Nanobody substitutions against the transcriptional regulator Spx from Lactococcus taiwanensis

Target sequence: MIKFYFTTSSGSCRKAKAWLLKNNLPFEEINLKTTRLTKEELLHILSLTQNGTHEIISKGGKAYKSLSVDLEQMTLNELFDVLNQNRLLLKRPLLVDEDRLLIGYNEDDIRKFIPRHIRRIHKAQIDQQLSQEILQYN

Starting nanobody, numbered sequentially along the chain: EVQLVESGGGLVQPGGSLRLSCAASGGLSGIKALGWFRQAPGKEREFVAAIILKNRLTAYADSVKGRFTISADNSKNTAYLQMNSLKPEDTAVYYCAKNLYGRDKDWGQGTLVTVSS

This is the structural model for those sequences.
Amino acid sequence: MIKFYFTTSSGSCRKAKAWLLKNNLPFEEINLKTTRLTKEELLHILSLTQNGTHEIISKGGKAYKSLSVDLEQMTLNELFDVLNQNRLLLKRPLLVDEDRLLIGYNEDDIRKFIPRHIRRIHKAQIDQQLSQEILQYN
Amino acid sequence: EVQLVESGGGLVQPGGSLRLSCAASGGLSGIKALGWFRQAPGKEREFVAAIILKNRLTAYADSVKGRFTISADNSKNTAYLQMNSLKPEDTAVYYCAKNLYGRDKDWGQGTLVTVSS
């Protein structure tokens, strides 16, 4: 099950939701303005990053500029408290399942959430179509 | 399939210490995070502590912060929960889990910790 962390005012979140619906992928909506993160959720998200906290923090917004402390120096417990006091510090959207994390909308990267067996079917269909096109010109 | 076996529980006086172990069959390789949870009689399971194995970042429930320490030893394929300054409120069955995502965690059988005078 994909967890979709979003806000309603974000165009990138609307694009990601539309993509999930178009591809018939089940997902749970988590509105960042109304829903607190659990420590389990935060730890899972961070375990899927390559470089940790800075990958998921929006540094260009008012929420970040009002902080008096360096987020990269915080313990996970401190980060958890700060994020739950101001969840708009998180980049949006976040798409999370057991093994995969997408930070922000990217039309190529989001395809990793399509089940692997479906991706293999699409590749085989593309290869067959290309082979038929090559034969047509030769 | 990885199986987790908890051990190290027992009866201890208030203020005492115990170290719980979580042995992973097949090793810690491929596990991204390990968590400890506990369930007191008549209560739901609650989060206690977790460690991200890649970078050793840890988190703790507020009720155990400063008293409990989670760690892992890859050479022994084991995660540990060091519990100091134990209180009667810490009495519970303690469970190790390797999957922190969602509701369907891979639990061990649990180990009972009783803190009583």

All structures and outcomes below were computed, not measured, with each effect inferred by comparing predicted interfaces.

Candidate 1. The starting nanobody was the template, meaning the best design so far, and the substitution was A33N in CDR1. The variant's predicted hold on the target was neither firmer nor looser. A33 had made no steady contact, whereas the asparagine lay against target S47 and hydrogen-bonded to it. A new hydrogen bond often only replaces one made with water, which may explain the lack of gain. The template kept A33.

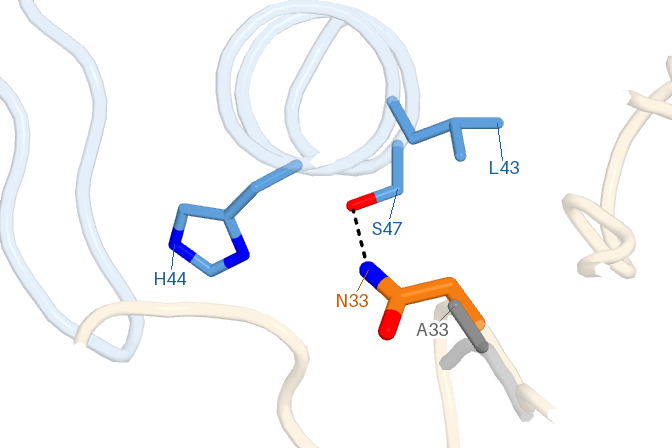
A33N beside target L43, H44 and S47, with the old side chain gray, the new one orange and the target's residues blue. The close-ups each come from a single predicted structure, whose polar contacts are dashed; the description keeps to bonds found in a majority of the models.

Candidate 2. S29R and L34I were made together in CDR1. Modelled binding was essentially unchanged. Neither position had a steady contact with the target before or after, so the added charge and the shifted branch point apparently had nothing to engage. Neither substitution was kept.

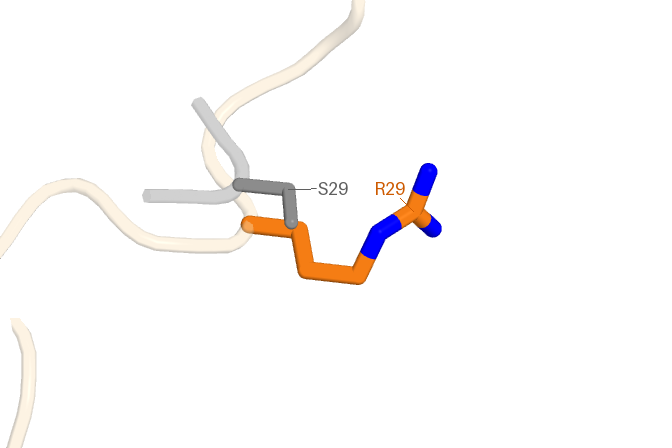
S29R, with no target residue close enough to be drawn.

Candidate 3. L100G, in CDR3, was predicted to make the nanobody bind worse. The leucine had only grazed target E40 and L43, yet with glycine the complex could not be modelled with confidence. Glycine removes the side chain and frees the backbone, so L100 may have helped to shape the loop. It stayed in the template.

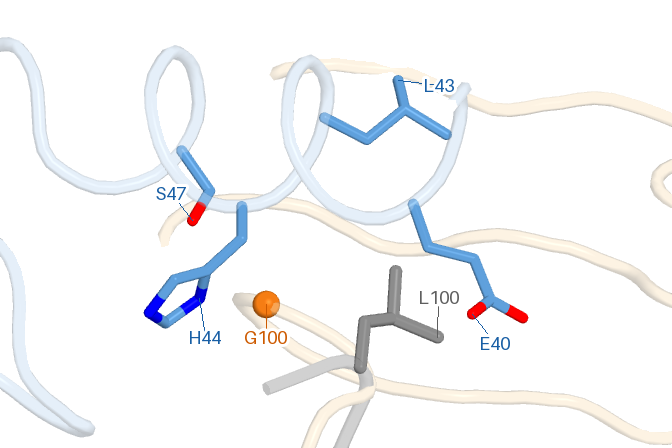
L100G near target E40, L43, H44 and S47.

Candidate 4. K32H in CDR1 was combined with T58A in CDR2. Predicted affinity stood above that of the template. The histidine kept the lysine's packing against target L48 and added a hydrogen bond to target D99, while position 58 brushed target L76 both before and after. Elsewhere, binder K54 gained a hydrogen bond to the backbone of target T49, and binder A59 lost its contact with target L76. Neither substitution could be credited alone, and both entered the template.

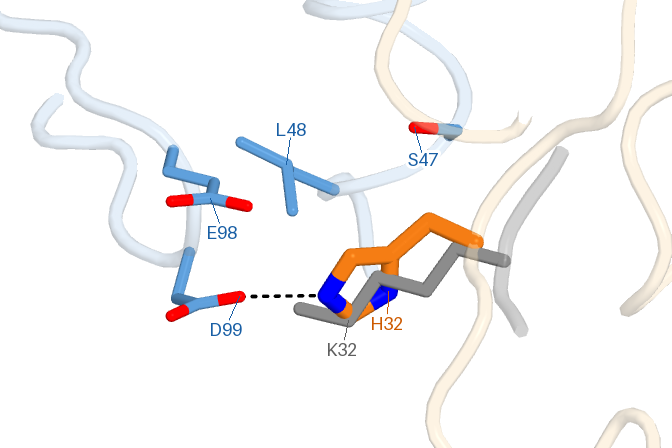
K32H near target S47, L48, E98 and D99.

Candidate 5. L100G was tried again, now on the template carrying H32 and A58. Its computed grip on the target was far looser. Once more, a leucine that only skimmed target E40 and L43 gave way to a complex with no reliable placement. Losses in two backgrounds suggested that L100 mattered more than its light contacts implied, and it was retained.

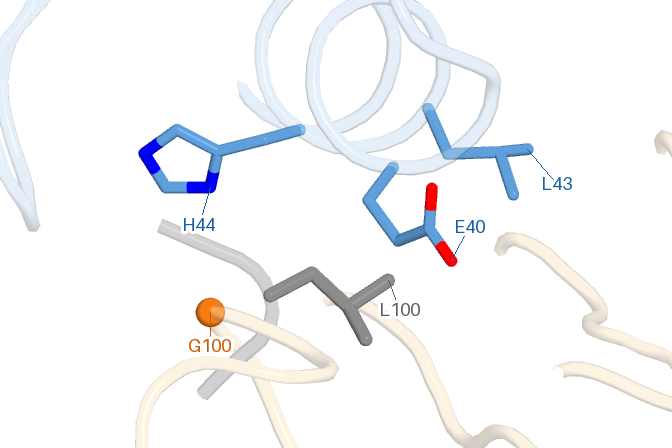
L100G near target E40, L43 and H44.

Candidate 6. With I52Y in CDR2, predicted binding was severely impaired. The isoleucine had rested on target L43, L46 and S47, a largely nonpolar stretch of helix well suited to a compact aliphatic side chain. The tyrosine variant gave no trustworthy arrangement, perhaps because its long, rigid ring could not fit the same space. I52 remained.

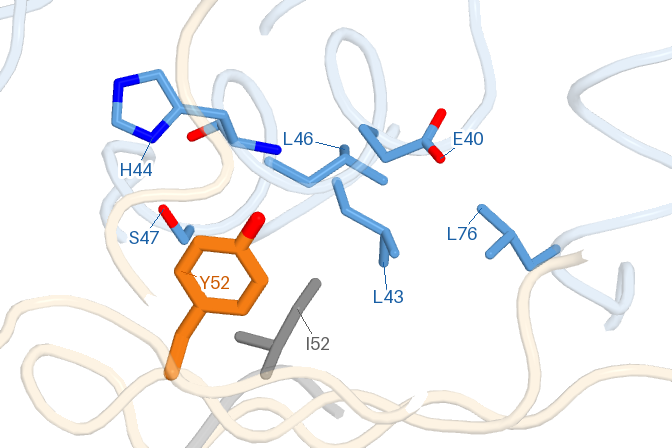
I52Y among target L43, L46, S47 and L76.

Candidate 7. A58W, in CDR2, was expected to make the nanobody a weaker binder. The alanine had only just reached target L76, and with tryptophan the partners could not be positioned confidently. The large ring may have crowded this edge of the interface, though there were no dependable contacts to show it. The template was unchanged.

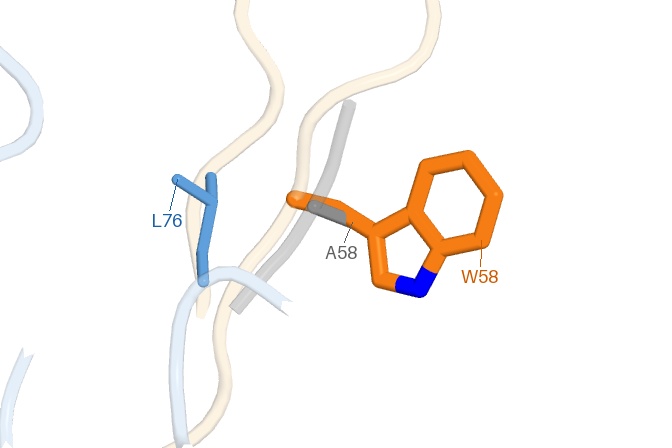
A58W beside target L76.

Candidate 8. After A58V at the same position, modelled affinity fell below the template's. Where alanine had brushed target L76, the valine formed a backbone-to-backbone hydrogen bond with it, and binder A59 regained its packing on that leucine. These added contacts did not explain the loss. Together with the tryptophan result, it suggested that position 58 preferred a small side chain, and A58 stayed.

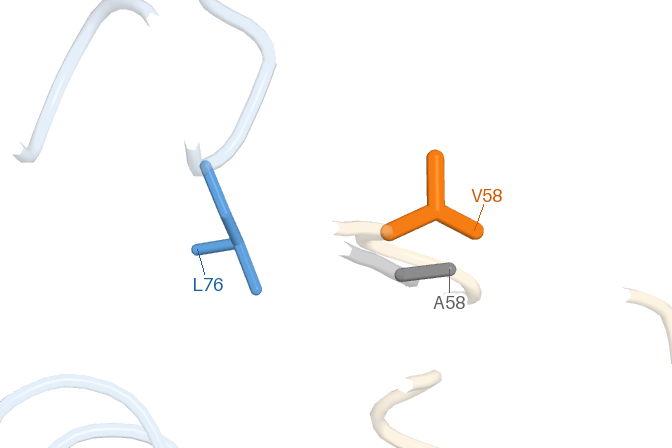
A58V beside target L76.

Candidate 9. I52W, in CDR2, left the predicted hold on the target much looser. The isoleucine's fit against target L43, L46 and S47 was replaced by an uncertain binding arrangement. Tryptophan is hydrophobic, so nonpolar character alone was evidently not enough. As with tyrosine, size and shape were the likely problem, and I52 was kept.

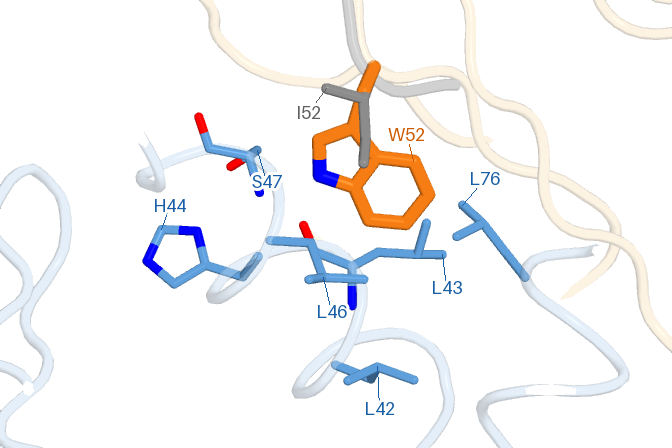
I52W, laid onto the template's pose, among target L43, L46, S47 and L76.

Candidate 10. With A59S in CDR2, computed binding was impaired. The alanine's methyl group had sat against target L43, and the serine variant could not be placed reliably. Serine adds only a hydroxyl, but a hydroxyl pressed against a leucine gives up water without finding a partner, a plausible cost here. The substitution was dropped.

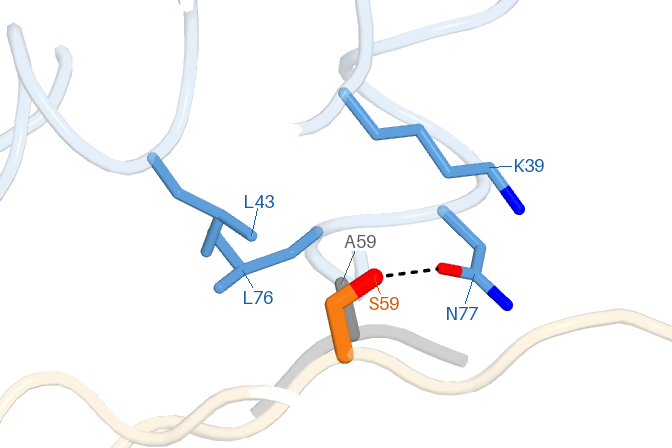
A59S near target K39, L43, L76 and N77.

Candidate 11. N99T, in CDR3, was predicted to make the nanobody bind far better. The asparagine had packed against target E98, whereas the threonine only lightly touched E98 and target H44. Binder L100 now packed on target L43, while binder I52 lost that contact. The direct contacts hardly accounted for so large a gain, but the short, branched threonine may have settled the loop and seated its neighboring leucine. T99 joined the template.

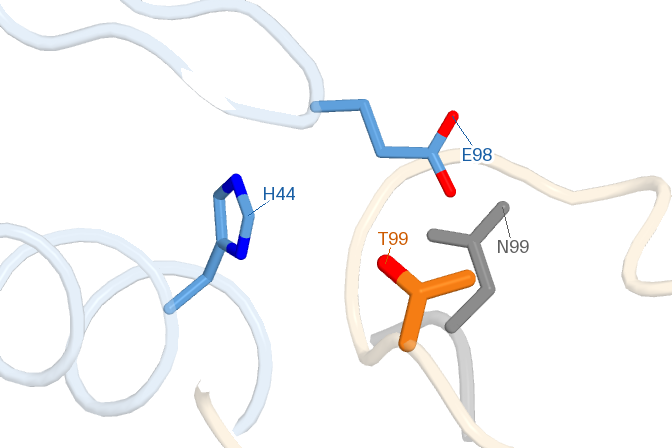
N99T near target H44 and E98.

Candidate 12. After Y101P in CDR3, predicted affinity stood far below that of the template. The tyrosine had hydrogen-bonded to the backbone of target M1 and lain against target K3, H44, D97 and E98. Proline kept K3, H44 and D97 and added target V96, but lost E98 and the hydrogen bond. Packing on target L43 also shifted from binder A59 and L100 to A50 and I52. The tyrosine's reach and hydroxyl were probably missed, and proline may also have constrained the loop. Y101 was retained.

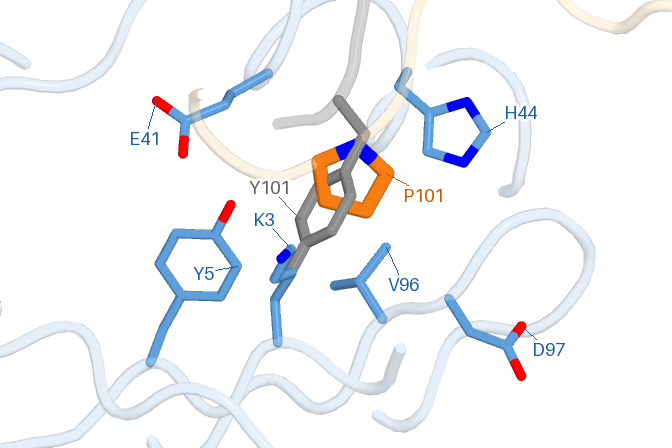
Y101P, with the earlier binder laid onto the new pose, near target K3, H44, V96 and D97.

Candidate 13. G102S, in CDR3, made the modelled grip far looser. Neither residue contacted the target steadily, and the only contact change was that binder F47 gained packing on target L43, so the contacts offered no explanation. Glycine can adopt backbone angles that are unfavorable for other residues, and the loop may have needed that freedom next to Y101. G102 stayed.

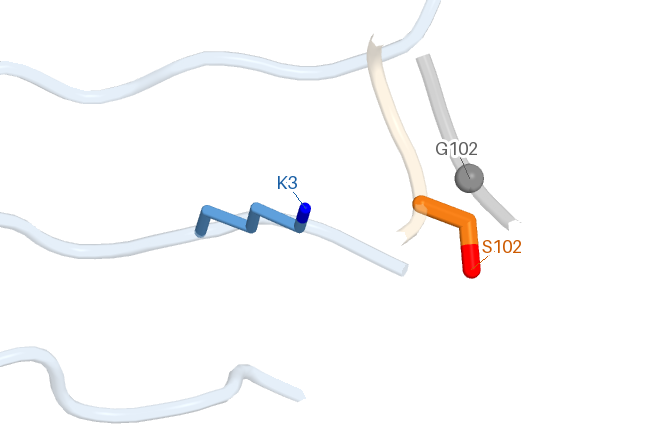
G102S near target K3.

Candidate 14. I52D in CDR2 was paired with T99S in CDR3. Predicted binding was greatly impaired. In the template, I52 had packed on target L46 and S47, and T99 had grazed target H44 and E98, but the variant had no dependable pose. Aspartate would put a charge against a largely nonpolar patch, and serine lacks threonine's methyl branch. Either could have contributed, and neither was kept.

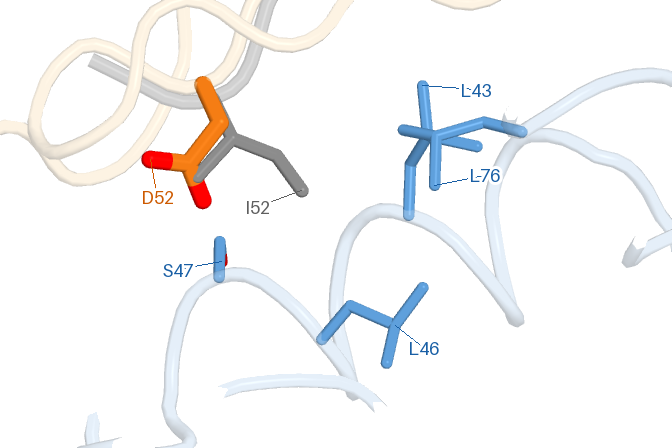
I52D, laid onto the template's pose, among target L43, L46, S47 and L76.

Candidate 15. A33G in CDR1 and L57F in CDR2 were together expected to make the nanobody bind far worse. A33 had been just touching target S47, and L57 had packed on target L76, but the variant's placement was too uncertain to read contacts from. Glycine may have loosened CDR1, or the phenyl ring may have fitted poorly against L76. The two effects could not be separated, and the template was unchanged.

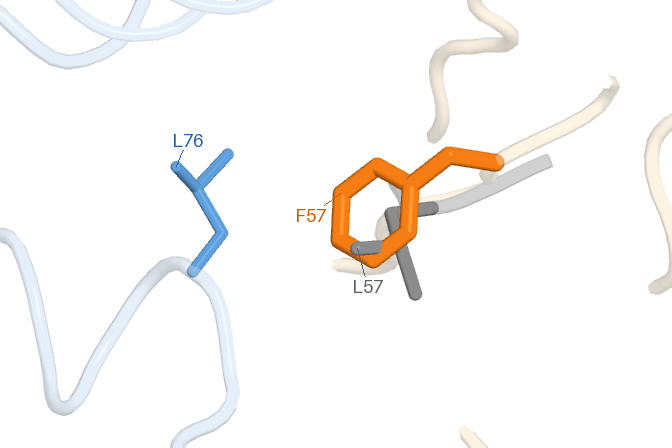
L57F beside target L76.

Candidate 16. H32K restored the original CDR1 residue, and computed affinity rose above the template's. The histidine had by then been resting on target S47 and L48, while the lysine rested on L48 alone, presumably through its aliphatic stem. Binder K54 gained a hydrogen bond to the backbone of target Q50, and binder Y60 lost its backbone hydrogen bond to target K39. The result hinted that T58A had supplied the gain in candidate 4, although the arrival of T99 in between left that unproven. K32 was carried forward.

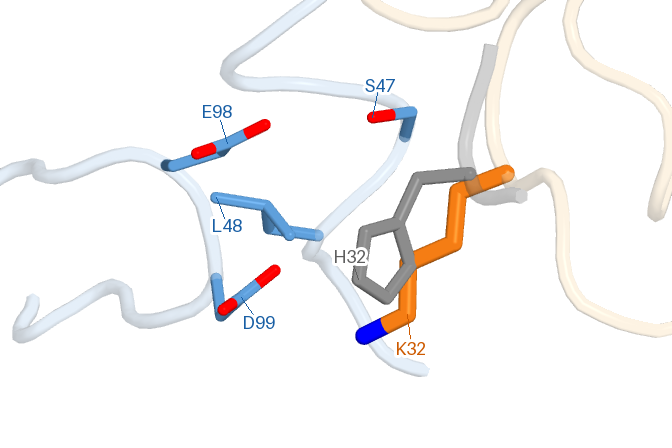
H32K near target S47, L48, E98 and D99.

Candidate 17. L57M and A59L were made together in CDR2, and the predicted hold was about as firm as the template's. Methionine packed on target L76 as leucine had. L59 extended the alanine's contact with target L43 to target K39, L76 and N77. Binder A50 also reached target L43, and binder Y60 recovered its backbone hydrogen bond to target K39. This region seemed to accept larger flexible, nonpolar side chains without rewarding them, and neither substitution was adopted.

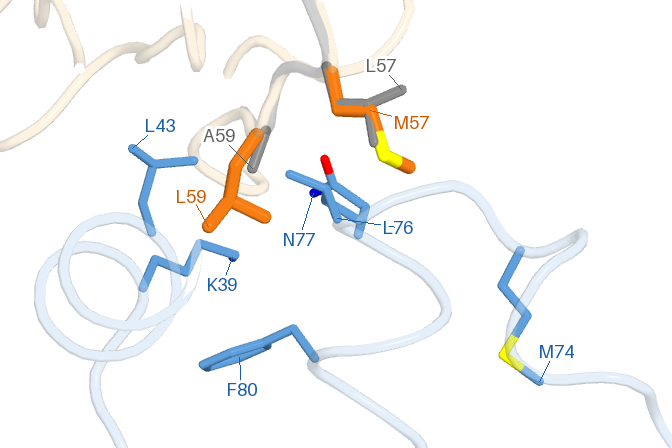
A59L and L57M near target K39, L43, L76 and N77.

Candidate 18. With K32R in CDR1 and Y101L in CDR3, modelled binding was severely impaired. K32 had packed on target L48, and Y101 had bonded to the backbone of target M1 while contacting target K3, H44, D97 and E98. No credible pose emerged for the variant. Leucine lacks both the ring and the hydroxyl, so a loss at position 101 would agree with the proline result, but arginine could not be cleared. Neither was kept.

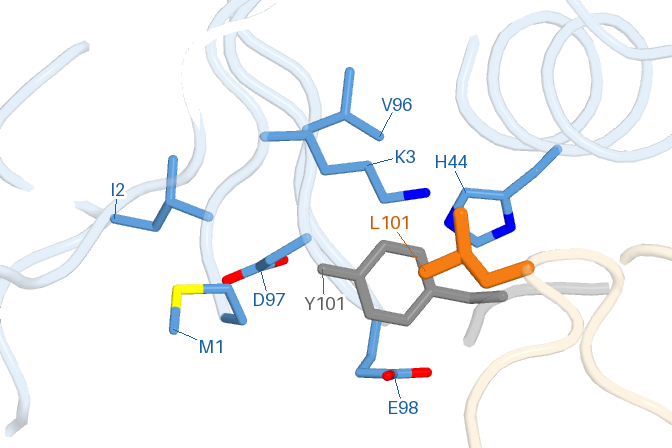
Y101L among target M1, K3, H44, D97 and E98.

The best design overall was candidate 16, which differed from the start only by T58A and N99T. It had a confidently modelled interface and was predicted to bind far better than the starting nanobody.

Final sequence: EVQLVESGGGLVQPGGSLRLSCAASGGLSGIKALGWFRQAPGKEREFVAAIILKNRLAAYADSVKGRFTISADNSKNTAYLQMNSLKPEDTAVYYCAKTLYGRDKDWGQGTLVTVSS

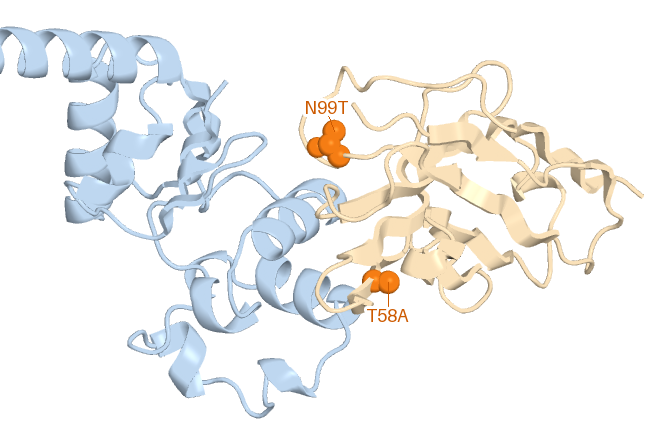
The final complex, with the target pale blue, the binder pale orange and the side chains that differ from the start as orange spheres.

Against this target, the predictions favored aliphatic side chains on the helical surface, with binder I52 on target L43, L46 and S47, binder A59 and L100 on target L43, and binder L57 on target L76. In CDR3 they favored threonine at 99, glycine at 102, and tyrosine at 101 to span target K3, H44, D97 and E98 and bond to the backbone of M1. Alanine was preferred at binder position 58, and lysine at 32, against target L48.

Several other contacts were never tested by substitution. Binder F37 packed on target E40, and binder F47 on target K39 and E40. Binder D62 and K105 formed salt bridges with target K39 and E40, respectively, and hydrogen bonds joined binder K54 to the backbone of target Q50 and the backbone of binder Y60 to target N77.

The predictions disfavored aromatic rings at binder position 52, valine or tryptophan at 58, serine at 59 or 102, glycine at 100 and proline at 101. Extra contacts alone were not rewarded, and the designs they favored kept a close nonpolar fit and an intact L100, Y101 and G102 segment in CDR3.